Today's target is L-dopachrome isomerase from the whipworm Trichuris muris.

Target sequence: MPMITVASSVPADQIPVEFCSLLTDLLAAMLQKPRERVVVHLMSDQRVRVGNSDEPSVVASLSSIGKIGADFNQEHLNQLCSFFRKHLNVSPKNTVVRFVDLIPINVAWNGQLRDK

The binder is a nanobody, with residues numbered straight along the chain; starting sequence: EVQLQASGGGFVQPGGSLRLSCAASGYTGKIFIMGWFRQAPGKEREFVSAIINFDSPTTYYADSVKGRFTISRDNSKNTVYLQMNSLRAEDTATYYCAPAFLIGRNRFEASEDYWGQGTQVTVSS

Co-folded model of the target and the binder:
């Protein structure tokens, strides 16, 4: 179950209405999972500060069962940074991403743990 | 640094076929999406095709080439191919390969940092 949370200082009225749908497409492609298994949680209008900058910013967390780690994360980051620059006008230097490799027993959806 | 070499261009009659190759070094197993882009004289570079390959390849095509072009990847040779069939005069362009970034519904961009010289495809009428 791929999941991403995106907290951004960008106001909601400056974010494309299709942002979450397009980000679902990106995650499904990146992680080779069906679209119906992708969760996107966007939090606009947040008080987010990266270092000493007042520029628009993103703090994101990408989690998945597998396809997270040293062989994957740099390419995930490259894709996400291009996506956030294009749709949020946030530069990579103001983008922070946490990557979480999930153990199936620690994920649940539709009343079931993902180990089944 | 990554080196991407596009080759296989040439002159062909309308209706003919060509196969382009893109050899990548330093990216084995780390590039999620490889794409083909083209630029005709006086026009902007445009997306042609892309392939994602981890477990099962997923392919994407611009509407203008769908059904005529086929993208494929040979992991043993770390090479991506573009088979171009039923070529038309409007397919005349310089073709480039690059890592691609999915930014919209069937919309891809590539970093200009990876553009090589490309390979010329000319379809003469």
């Amino acid at each position: 179950m791929p999941m991403i949370t995106v907290a951004s200082s960008v106001p909601a009225d400056q974010i494309p209405v299709e942002f979450c749908s397009l980000l679902t497409d990106l995650l499904a492609a990146m992680l080779q999972k069906p679209r119906e298994r992708v969760v996107v949680h966007l939090m606009s209008d947040q008080r987010v500060r990266v270092g000493n900058s007042d520029e628009p910013s993103v703090v994101a967390s990408l989690s998945s069962i597998g396809k997270i780690g040293a062989d994957f994360n740099q390419e995930h980051l490259n894709q996400l940074c291009s996506f956030f620059r294009k749709h949020l006008n946030v530069s990579p230097k103001n983008t922070v991403v946490r990557f979480v490799d999930l153990i199936p027993i620690n994920v649940a959806w539709n009343g079931q743990l993902r180990d089944k | 640094e990554v080196q991407l070499q596009a080759s296989g261009g040439g002159f062909v009659q309308p209706g003919g076929s060509l196969r382009l190759s893109c050899a990548a070094s330093g990216y084995t197993g780390k590039i999620f999406i490889m794409g083909w882009f083209r630029q005709a004289p006086g026009k902007e570079r445009e997306f042609v095709s892309a392939i994602i390959n981890f477990d099962s390849p997923t392919t994407y095509y611009a509407d203008s080439v769908k059904g005529r072009f086929t993208i494929s990847r040979d992991n043993s040779k770390n090479t991506v191919y573009l088979q171009m069939n039923s070529l038309r005069a409007e397919d005349t362009a310089t073709y480039y390969c690059a890592p691609a970034f999915l930014i919209g519904r069937n919309r891809f961009e590539a970093s200009e940092d990876y553009w090589g010289q490309g390979t010329q495809v000319t379809v003469s009428s």

Everything that follows, structures and rankings alike, is computed rather than measured, so each verdict on binding is a prediction.

### Step 1

The baseline is the starting design, and the mutations are Ile52→Asn + Asn53→Thr + Gly104→Ser + Arg107→Asn. The variant ranks lower, and the baseline stays.

Positions 52 and 53 sit in CDR2, 104 and 107 in CDR3. In the baseline, the binder's Ile52 rests against the target's Ala29, Asn53 has no lasting contact, Gly104 just grazes Leu22, and Arg107 sits near Lys86, positive beside positive. The model can't place the new side chains with confidence, so their contacts are unknown. One possible reason for the drop is that polar Asn52 suits Ala29 less well than greasy isoleucine does.

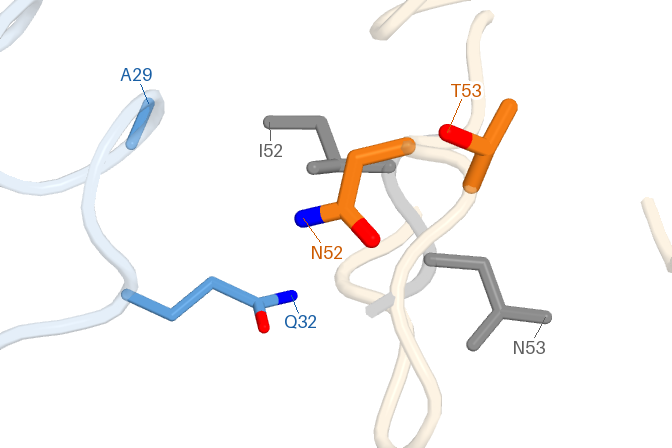
Close-up of Ile52→Asn and Asn53→Thr laid onto the earlier design's pose, with target residues Ala29 and Gln32; the old side chains are gray, the new ones orange and the target's residues blue. Only one of the repeated predictions is pictured each time, with dashes for its possible hydrogen bonds; only those that persist from model to model count as bonds in the text.

### Step 2

Next come Phe32→Ser + Ile52→Leu + Arg105→Gln + Arg107→Lys. Again the variant ranks lower than the starting design, which remains the baseline.

Phe32, in CDR1, lies against the target's Phe72, Glu75 and His76; Ser32 keeps only Glu75. Leu52 holds on to Ala29 just as Ile52 does. In CDR3, Arg105 hydrogen-bonds to Ser21, while Gln105 merely skims Leu22 and Asp25. Lys107 finds no stable partner. The likeliest cost is at position 32, where a small polar side chain can't cover what an aromatic ring covers, though the loss at 105 may matter too.

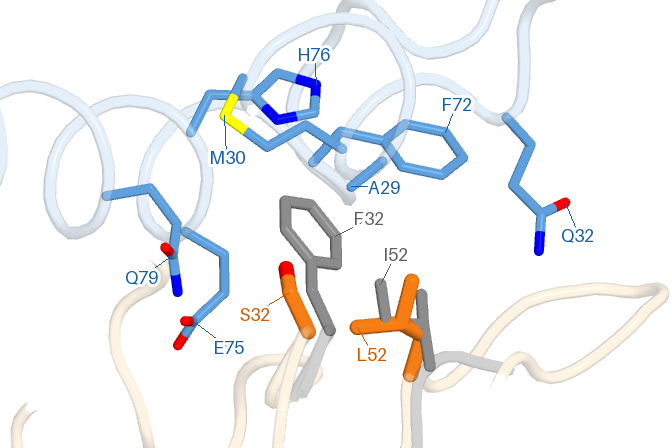
Close-up of Phe32→Ser and Ile52→Leu, with target residues including Ala29, Phe72, Glu75 and His76.

### Step 3

Now Lys30→Asn + Ile33→Leu + Phe101→Leu + Leu102→Phe. This one ranks far higher, and all four mutations are carried into the new baseline.

In CDR1, Lys30 only grazes the target's Asp71 and Glu75; the side chain of Asn30 hydrogen-bonds to the backbone of Asp71. Leu33 touches Glu75 and Gln79 lightly, much as Ile33 touches Gln79. In CDR3, Leu101 keeps all the neighbors of Phe101: Asn78, Gln79 and Ser82. Phe102 stays against Leu26, adds Phe83, and keeps its backbone hydrogen bond to Gln79.

There are losses as well. Ile52 leaves Ala29, Phe54 leaves Phe72, and Ser56 gives up its backbone hydrogen bond to Gln32, while Phe32 picks up Ala29. The gain probably owes something to the aromatic ring at 102 meeting a greasy patch, but four mutations arrive together and none can claim the credit.

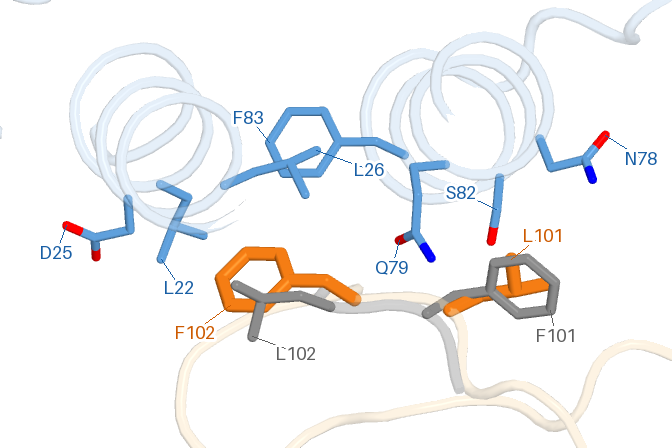
Close-up of Leu102→Phe and Phe101→Leu, with target residues including Leu26, Gln79, Ser82 and Phe83.

### Step 4

On that new baseline, try Ala100→Pro + Phe102→Met + Arg107→Trp + Glu109→Asn, all in CDR3. The variant ranks far lower and is dropped.

Before the change, Ala100 makes a backbone hydrogen bond to the target's Gln79, Phe102 covers Leu26 and Phe83, Arg107 sits near Lys86, and Glu109 brushes Ser82. Afterwards the model is unsure where any of the four new residues goes. Methionine is greasy but has no ring, which may leave Leu26 and Phe83 less well covered. The other three mutations could be equally to blame.

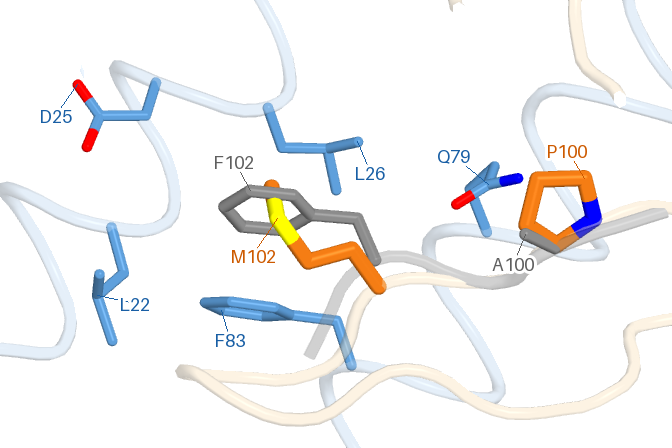
Close-up of Phe102→Met and Ala100→Pro laid onto the earlier design's pose, with target residues including Leu26, Gln79 and Phe83.

### Step 5

The next set is Phe32→Leu + Phe54→His + Gly104→Arg + Glu109→Met. It ranks far lower than the baseline, which doesn't change.

By now Phe32 is a busy residue: it lies against the target's Ala29, Met30, Glu75 and Gln79, and its backbone hydrogen-bonds to Glu75. Phe54, in CDR2, rests on Gln32. Gly104 and Glu109 have only slight contacts, with Leu22 and Ser82. None of the replacements is placed with confidence. Leucine is smaller than phenylalanine and has no ring, so it may fill the space at 32 poorly, but the bundle doesn't isolate that effect.

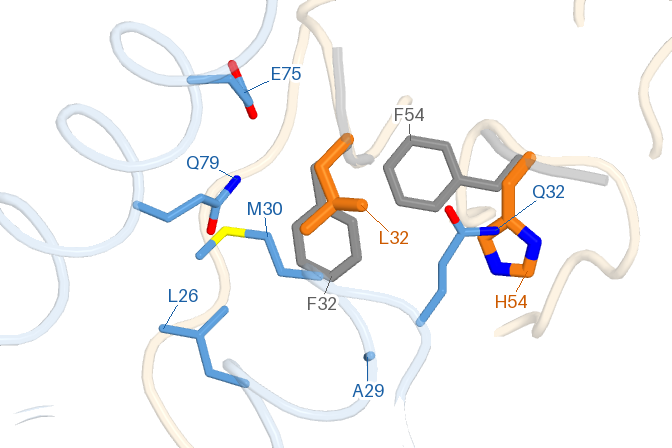
Close-up of Phe32→Leu and Phe54→His laid onto the earlier design's pose, with target residues including Ala29, Gln32, Glu75 and Gln79.

### Step 6

Here is a single mutation, Phe54→Tyr. It ranks higher, and Tyr54 joins the baseline.

Because nothing else changes, the improvement belongs to this mutation. Both side chains rest on the target's Gln32. Around the new one, Ile52 regains Ala29 and Ser56 regains its backbone hydrogen bond to Gln32, while Leu101 lets go of Asn78. Tyrosine keeps the ring and adds a polar hydroxyl, which probably sits more comfortably beside a polar glutamine.

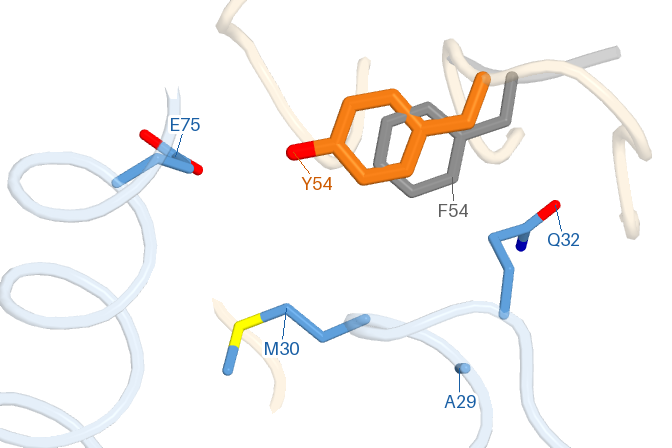
Close-up of Phe54→Tyr, with target residues including Ala29 and Gln32.

### Step 7

Ser56→His + Leu101→Gly + Phe102→Tyr + Arg105→Lys follows. Against the improved baseline it ranks far lower, so nothing is kept.

Ser56, in CDR2, holds Gln32 through its backbone. Leu101 leans on Ser82, and Phe102 covers Leu26 and Phe83. Arg105 is the busiest of the four: it hydrogen-bonds to Ser21, rests on Leu22 and forms a salt bridge with Asp25, despite the like charge of Arg35 nearby. The model gives no trustworthy position for the replacements. Glycine has no side chain with which to replace leucine's contact, which may be part of the problem.

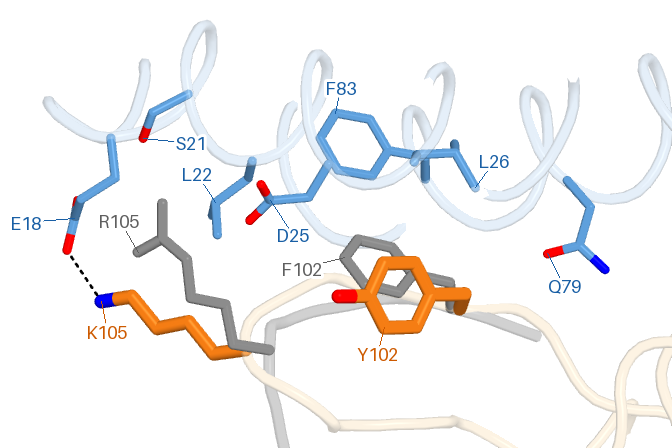
Close-up of Phe102→Tyr and Arg105→Lys, with target residues including Ser21, Leu22, Asp25, Leu26 and Phe83.

### Step 8

Take Leu33→Ile + Ser56→Ile + Leu101→Asp + Phe102→Tyr. The result ranks far lower, and the baseline holds.

Leu33 has only light contact with the target's Glu75 and Gln79, so little seems to be at stake there. Leu101 on Ser82 and Phe102 on Leu26 and Phe83 are firmer. As in the last step, the new residues have no reliable placement. Asp101 puts a negative charge where a greasy side chain was, a plausible cost. Tyr102 is now in two failed bundles, which is suggestive but not proof against it.

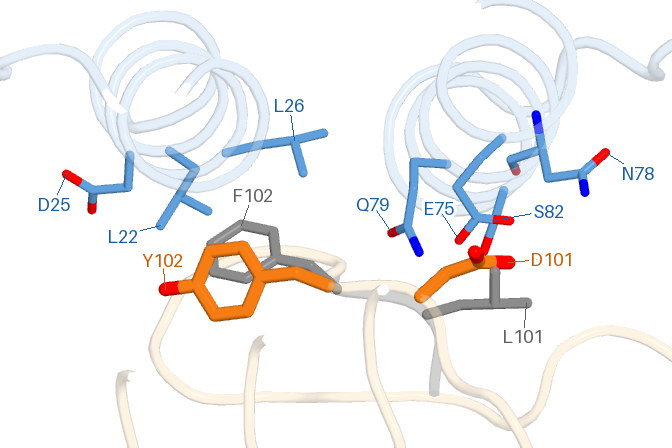
Close-up of Phe102→Tyr and Leu101→Asp laid onto the earlier design's pose, with target residues including Leu26, Gln79 and Ser82.

### Step 9

The mutations are Ile52→Thr + Tyr54→Pro + Leu101→Phe + Phe102→Ile. Once more the variant ranks far lower and is set aside.

This time the contacts can be read. Thr52 loses Ala29, and Pro54 loses Gln32, so CDR2 gives up two footholds. Phe101 actually touches more than Leu101 does, reaching Asn78 and Gln79 as well as Ser82. Ile102 keeps Leu26 and the backbone hydrogen bond to Gln79 but loses Phe83, and Arg105 comes away from Leu22. Proline has no aromatic ring to lay on Gln32, which probably contributes. The extra contacts at 101 don't rescue the design.

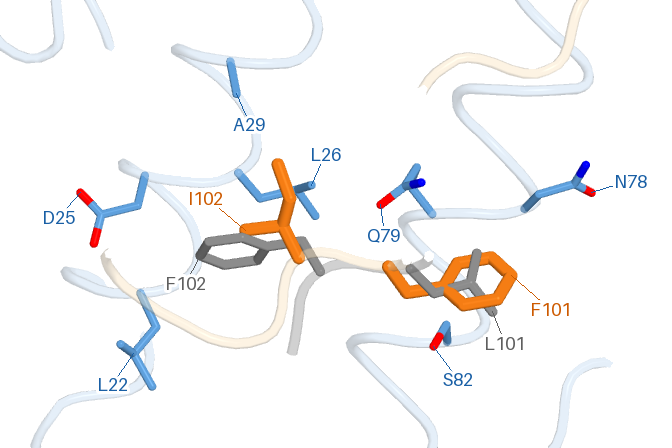
Close-up of Phe102→Ile and Leu101→Phe, with target residues including Leu26, Asn78, Gln79 and Ser82.

### Step 10

One mutation only: Glu109→Tyr. It ranks far lower than the baseline.

With a single change, the blame is clear even if the mechanism isn't. Glu109, late in CDR3, barely reaches the target's Ser82, and the model can't confidently place Tyr109. The contacts don't explain so large a drop. Tyrosine is bulkier and lacks glutamate's negative charge, and either difference could matter with Lys86 in the neighborhood.

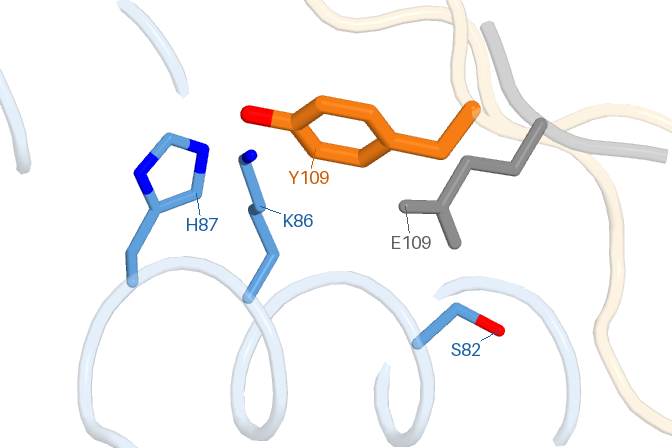
Close-up of Glu109→Tyr, with target residues Ser82, Lys86 and His87.

### Step 11

Leu33→Ile + Tyr54→Pro + Leu101→Phe + Phe102→Ile shares three mutations with step 9, but leaves Ile52 alone. It too ranks far lower.

So the poor showing of that trio doesn't depend on Thr52. Pro54 again loses Gln32, and Ile102 again loses Phe83. Phe32 drops both Ala29 and its backbone hydrogen bond to Glu75. New contacts do appear: Tyr27 hydrogen-bonds to Glu75, Thr58 hydrogen-bonds to Gln32, and Arg105 trades Leu22 for contact with Asp25. They don't make up the difference. As before, the missing ring at 54 is a likely factor, and the one missing at 102 may be another.

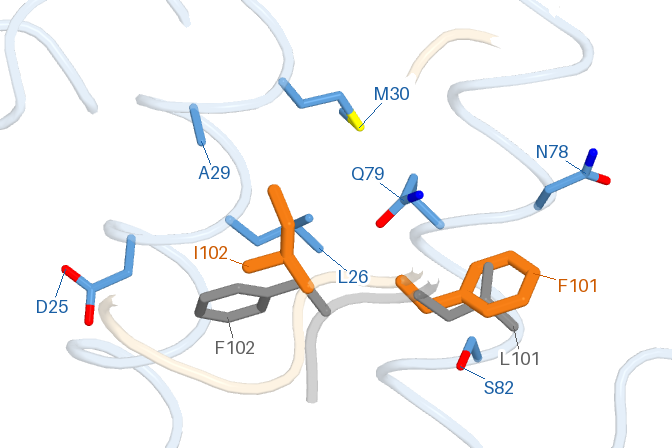
Close-up of Phe102→Ile and Leu101→Phe, with target residues including Leu26, Ala29, Gln79 and Ser82.

### Step 12

Consider Phe32→Trp + Leu101→His + Phe102→Leu + Gly104→Met. The variant ranks far lower, leaving the baseline as it was.

Phe32, Leu101 and Phe102 all make real contacts in the baseline, and Gly104 grazes Leu22. None of their replacements is placed with confidence. Tryptophan keeps the aromatic character at 32 but is larger, so it may not fit the space phenylalanine occupies. Leu102 also brings back the starting residue, undoing part of step 3.

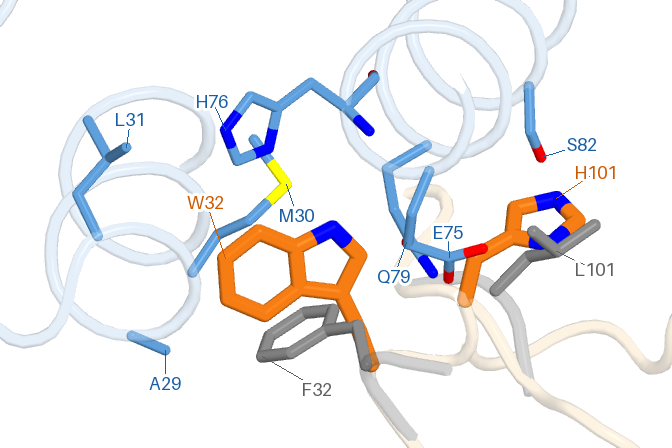
Close-up of Phe32→Trp and Leu101→His laid onto the earlier design's pose, with target residues including Ala29, Met30, Glu75 and Ser82.

### Step 13

The set is Asn30→Lys + Leu33→Ile + Tyr54→Phe + Arg105→Pro. It ranks lower, and the baseline survives.

The first three mutations restore starting residues. Lys30 now forms a salt bridge with the target's Asp71, and Phe54 still rests on Gln32. Pro105 keeps Leu22 but loses the hydrogen bond to Ser21 and the salt bridge to Asp25. Phe32 and Ser56 lose their backbone hydrogen bonds, while Leu101 gains Asn78 and Ile103 gains His87. An uncharged proline can't pair with Asp25, a probable cost. Phe54 may add to it, since step 6 favors tyrosine there.

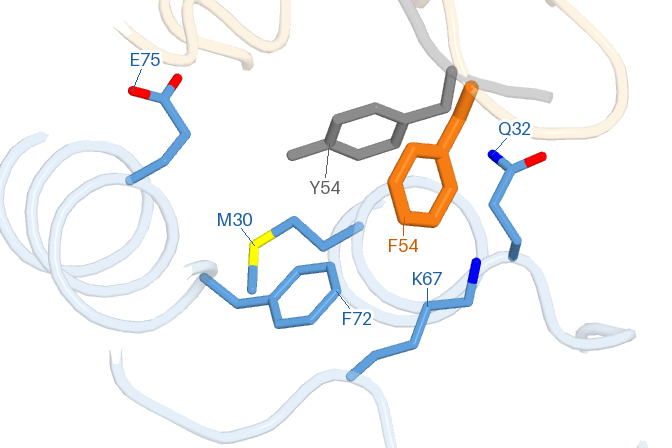
Close-up of Tyr54→Phe, with target residues including Gln32, Phe72 and Glu75.

### Step 14

Gly104→Arg is tested alone. It ranks lower.

On paper the contacts improve: Arg104 forms a salt bridge with the target's Glu18 and rests on Leu22, which Gly104 only grazes. But the neighboring Arg105 loses its own contact with Leu22. The large new side chain may simply be crowding out the old one, and the added salt bridge doesn't repay the loss.

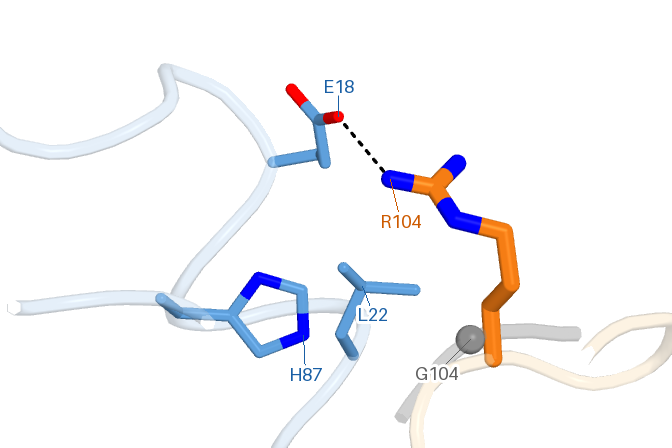
Close-up of Gly104→Arg, with target residues Glu18, Leu22 and His87.

### Step 15

Ile31→Arg + Phe32→Asn + Leu33→Gln + Tyr54→Gln puts three changes in CDR1 and one in CDR2. The variant ranks far lower, and the baseline stands.

Ile31 and Leu33 have only light contacts, but Phe32 and Tyr54 are established ones. The model can't settle the new side chains. Swapping the ring at 32 for a small polar group probably hurts beside Ala29 and Met30, though the bundle hides each mutation's share.

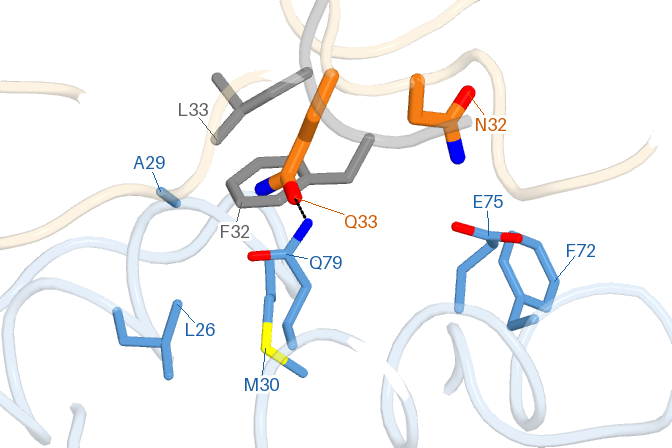
Close-up of Phe32→Asn and Leu33→Gln, with target residues including Ala29, Met30, Glu75 and Gln79.

### What this target wants

The overall best is therefore the design from step 6. It carries Lys30→Asn + Ile33→Leu + Phe54→Tyr + Phe101→Leu + Leu102→Phe and ranks far higher than the start, with a predicted interface of moderate confidence.

Final sequence: EVQLQASGGGFVQPGGSLRLSCAASGYTGNIFLMGWFRQAPGKEREFVSAIINYDSPTTYYADSVKGRFTISRDNSKNTVYLQMNSLRAEDTATYYCAPALFIGRNRFEASEDYWGQGTQVTVSS

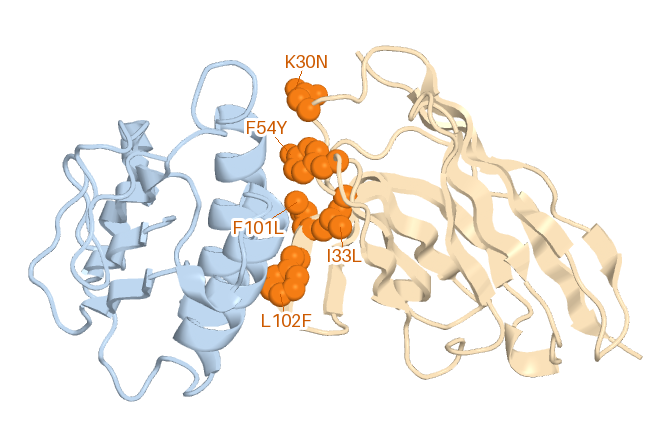
The whole final complex, with the target in pale blue, the binder in pale orange, and the side chains that differ from the start as orange spheres.

The predictions favor aromatic side chains at three places. Position 32 wants phenylalanine, against Ala29, Met30, Glu75 and Gln79; serine, leucine, tryptophan and asparagine all rank lower, though always in company. Position 102 appears to want phenylalanine over Leu26 and Phe83, with the same caveat. Position 54 wants tyrosine on Gln32, and its edge over phenylalanine is shown by a single mutation.

Around these, the predictions favor a greasy residue at 52 beside Ala29, leucine at 101, and arginine at 105, where it can pair with Asp25. Bundled evidence also leans toward leaving Ala100 and Ser56 alone, since both hold the target through their backbones.

Two warnings rest on single mutations: avoid tyrosine in place of Glu109, and avoid arginine in place of Gly104. Both show that a residue with little contact of its own can still be costly to change, and that a new salt bridge doesn't guarantee a better rank. One question stays open: Arg107 sits near Lys86, like charge beside like, yet asparagine, lysine and tryptophan there all appear in bundles that rank lower, and no acidic residue is tried.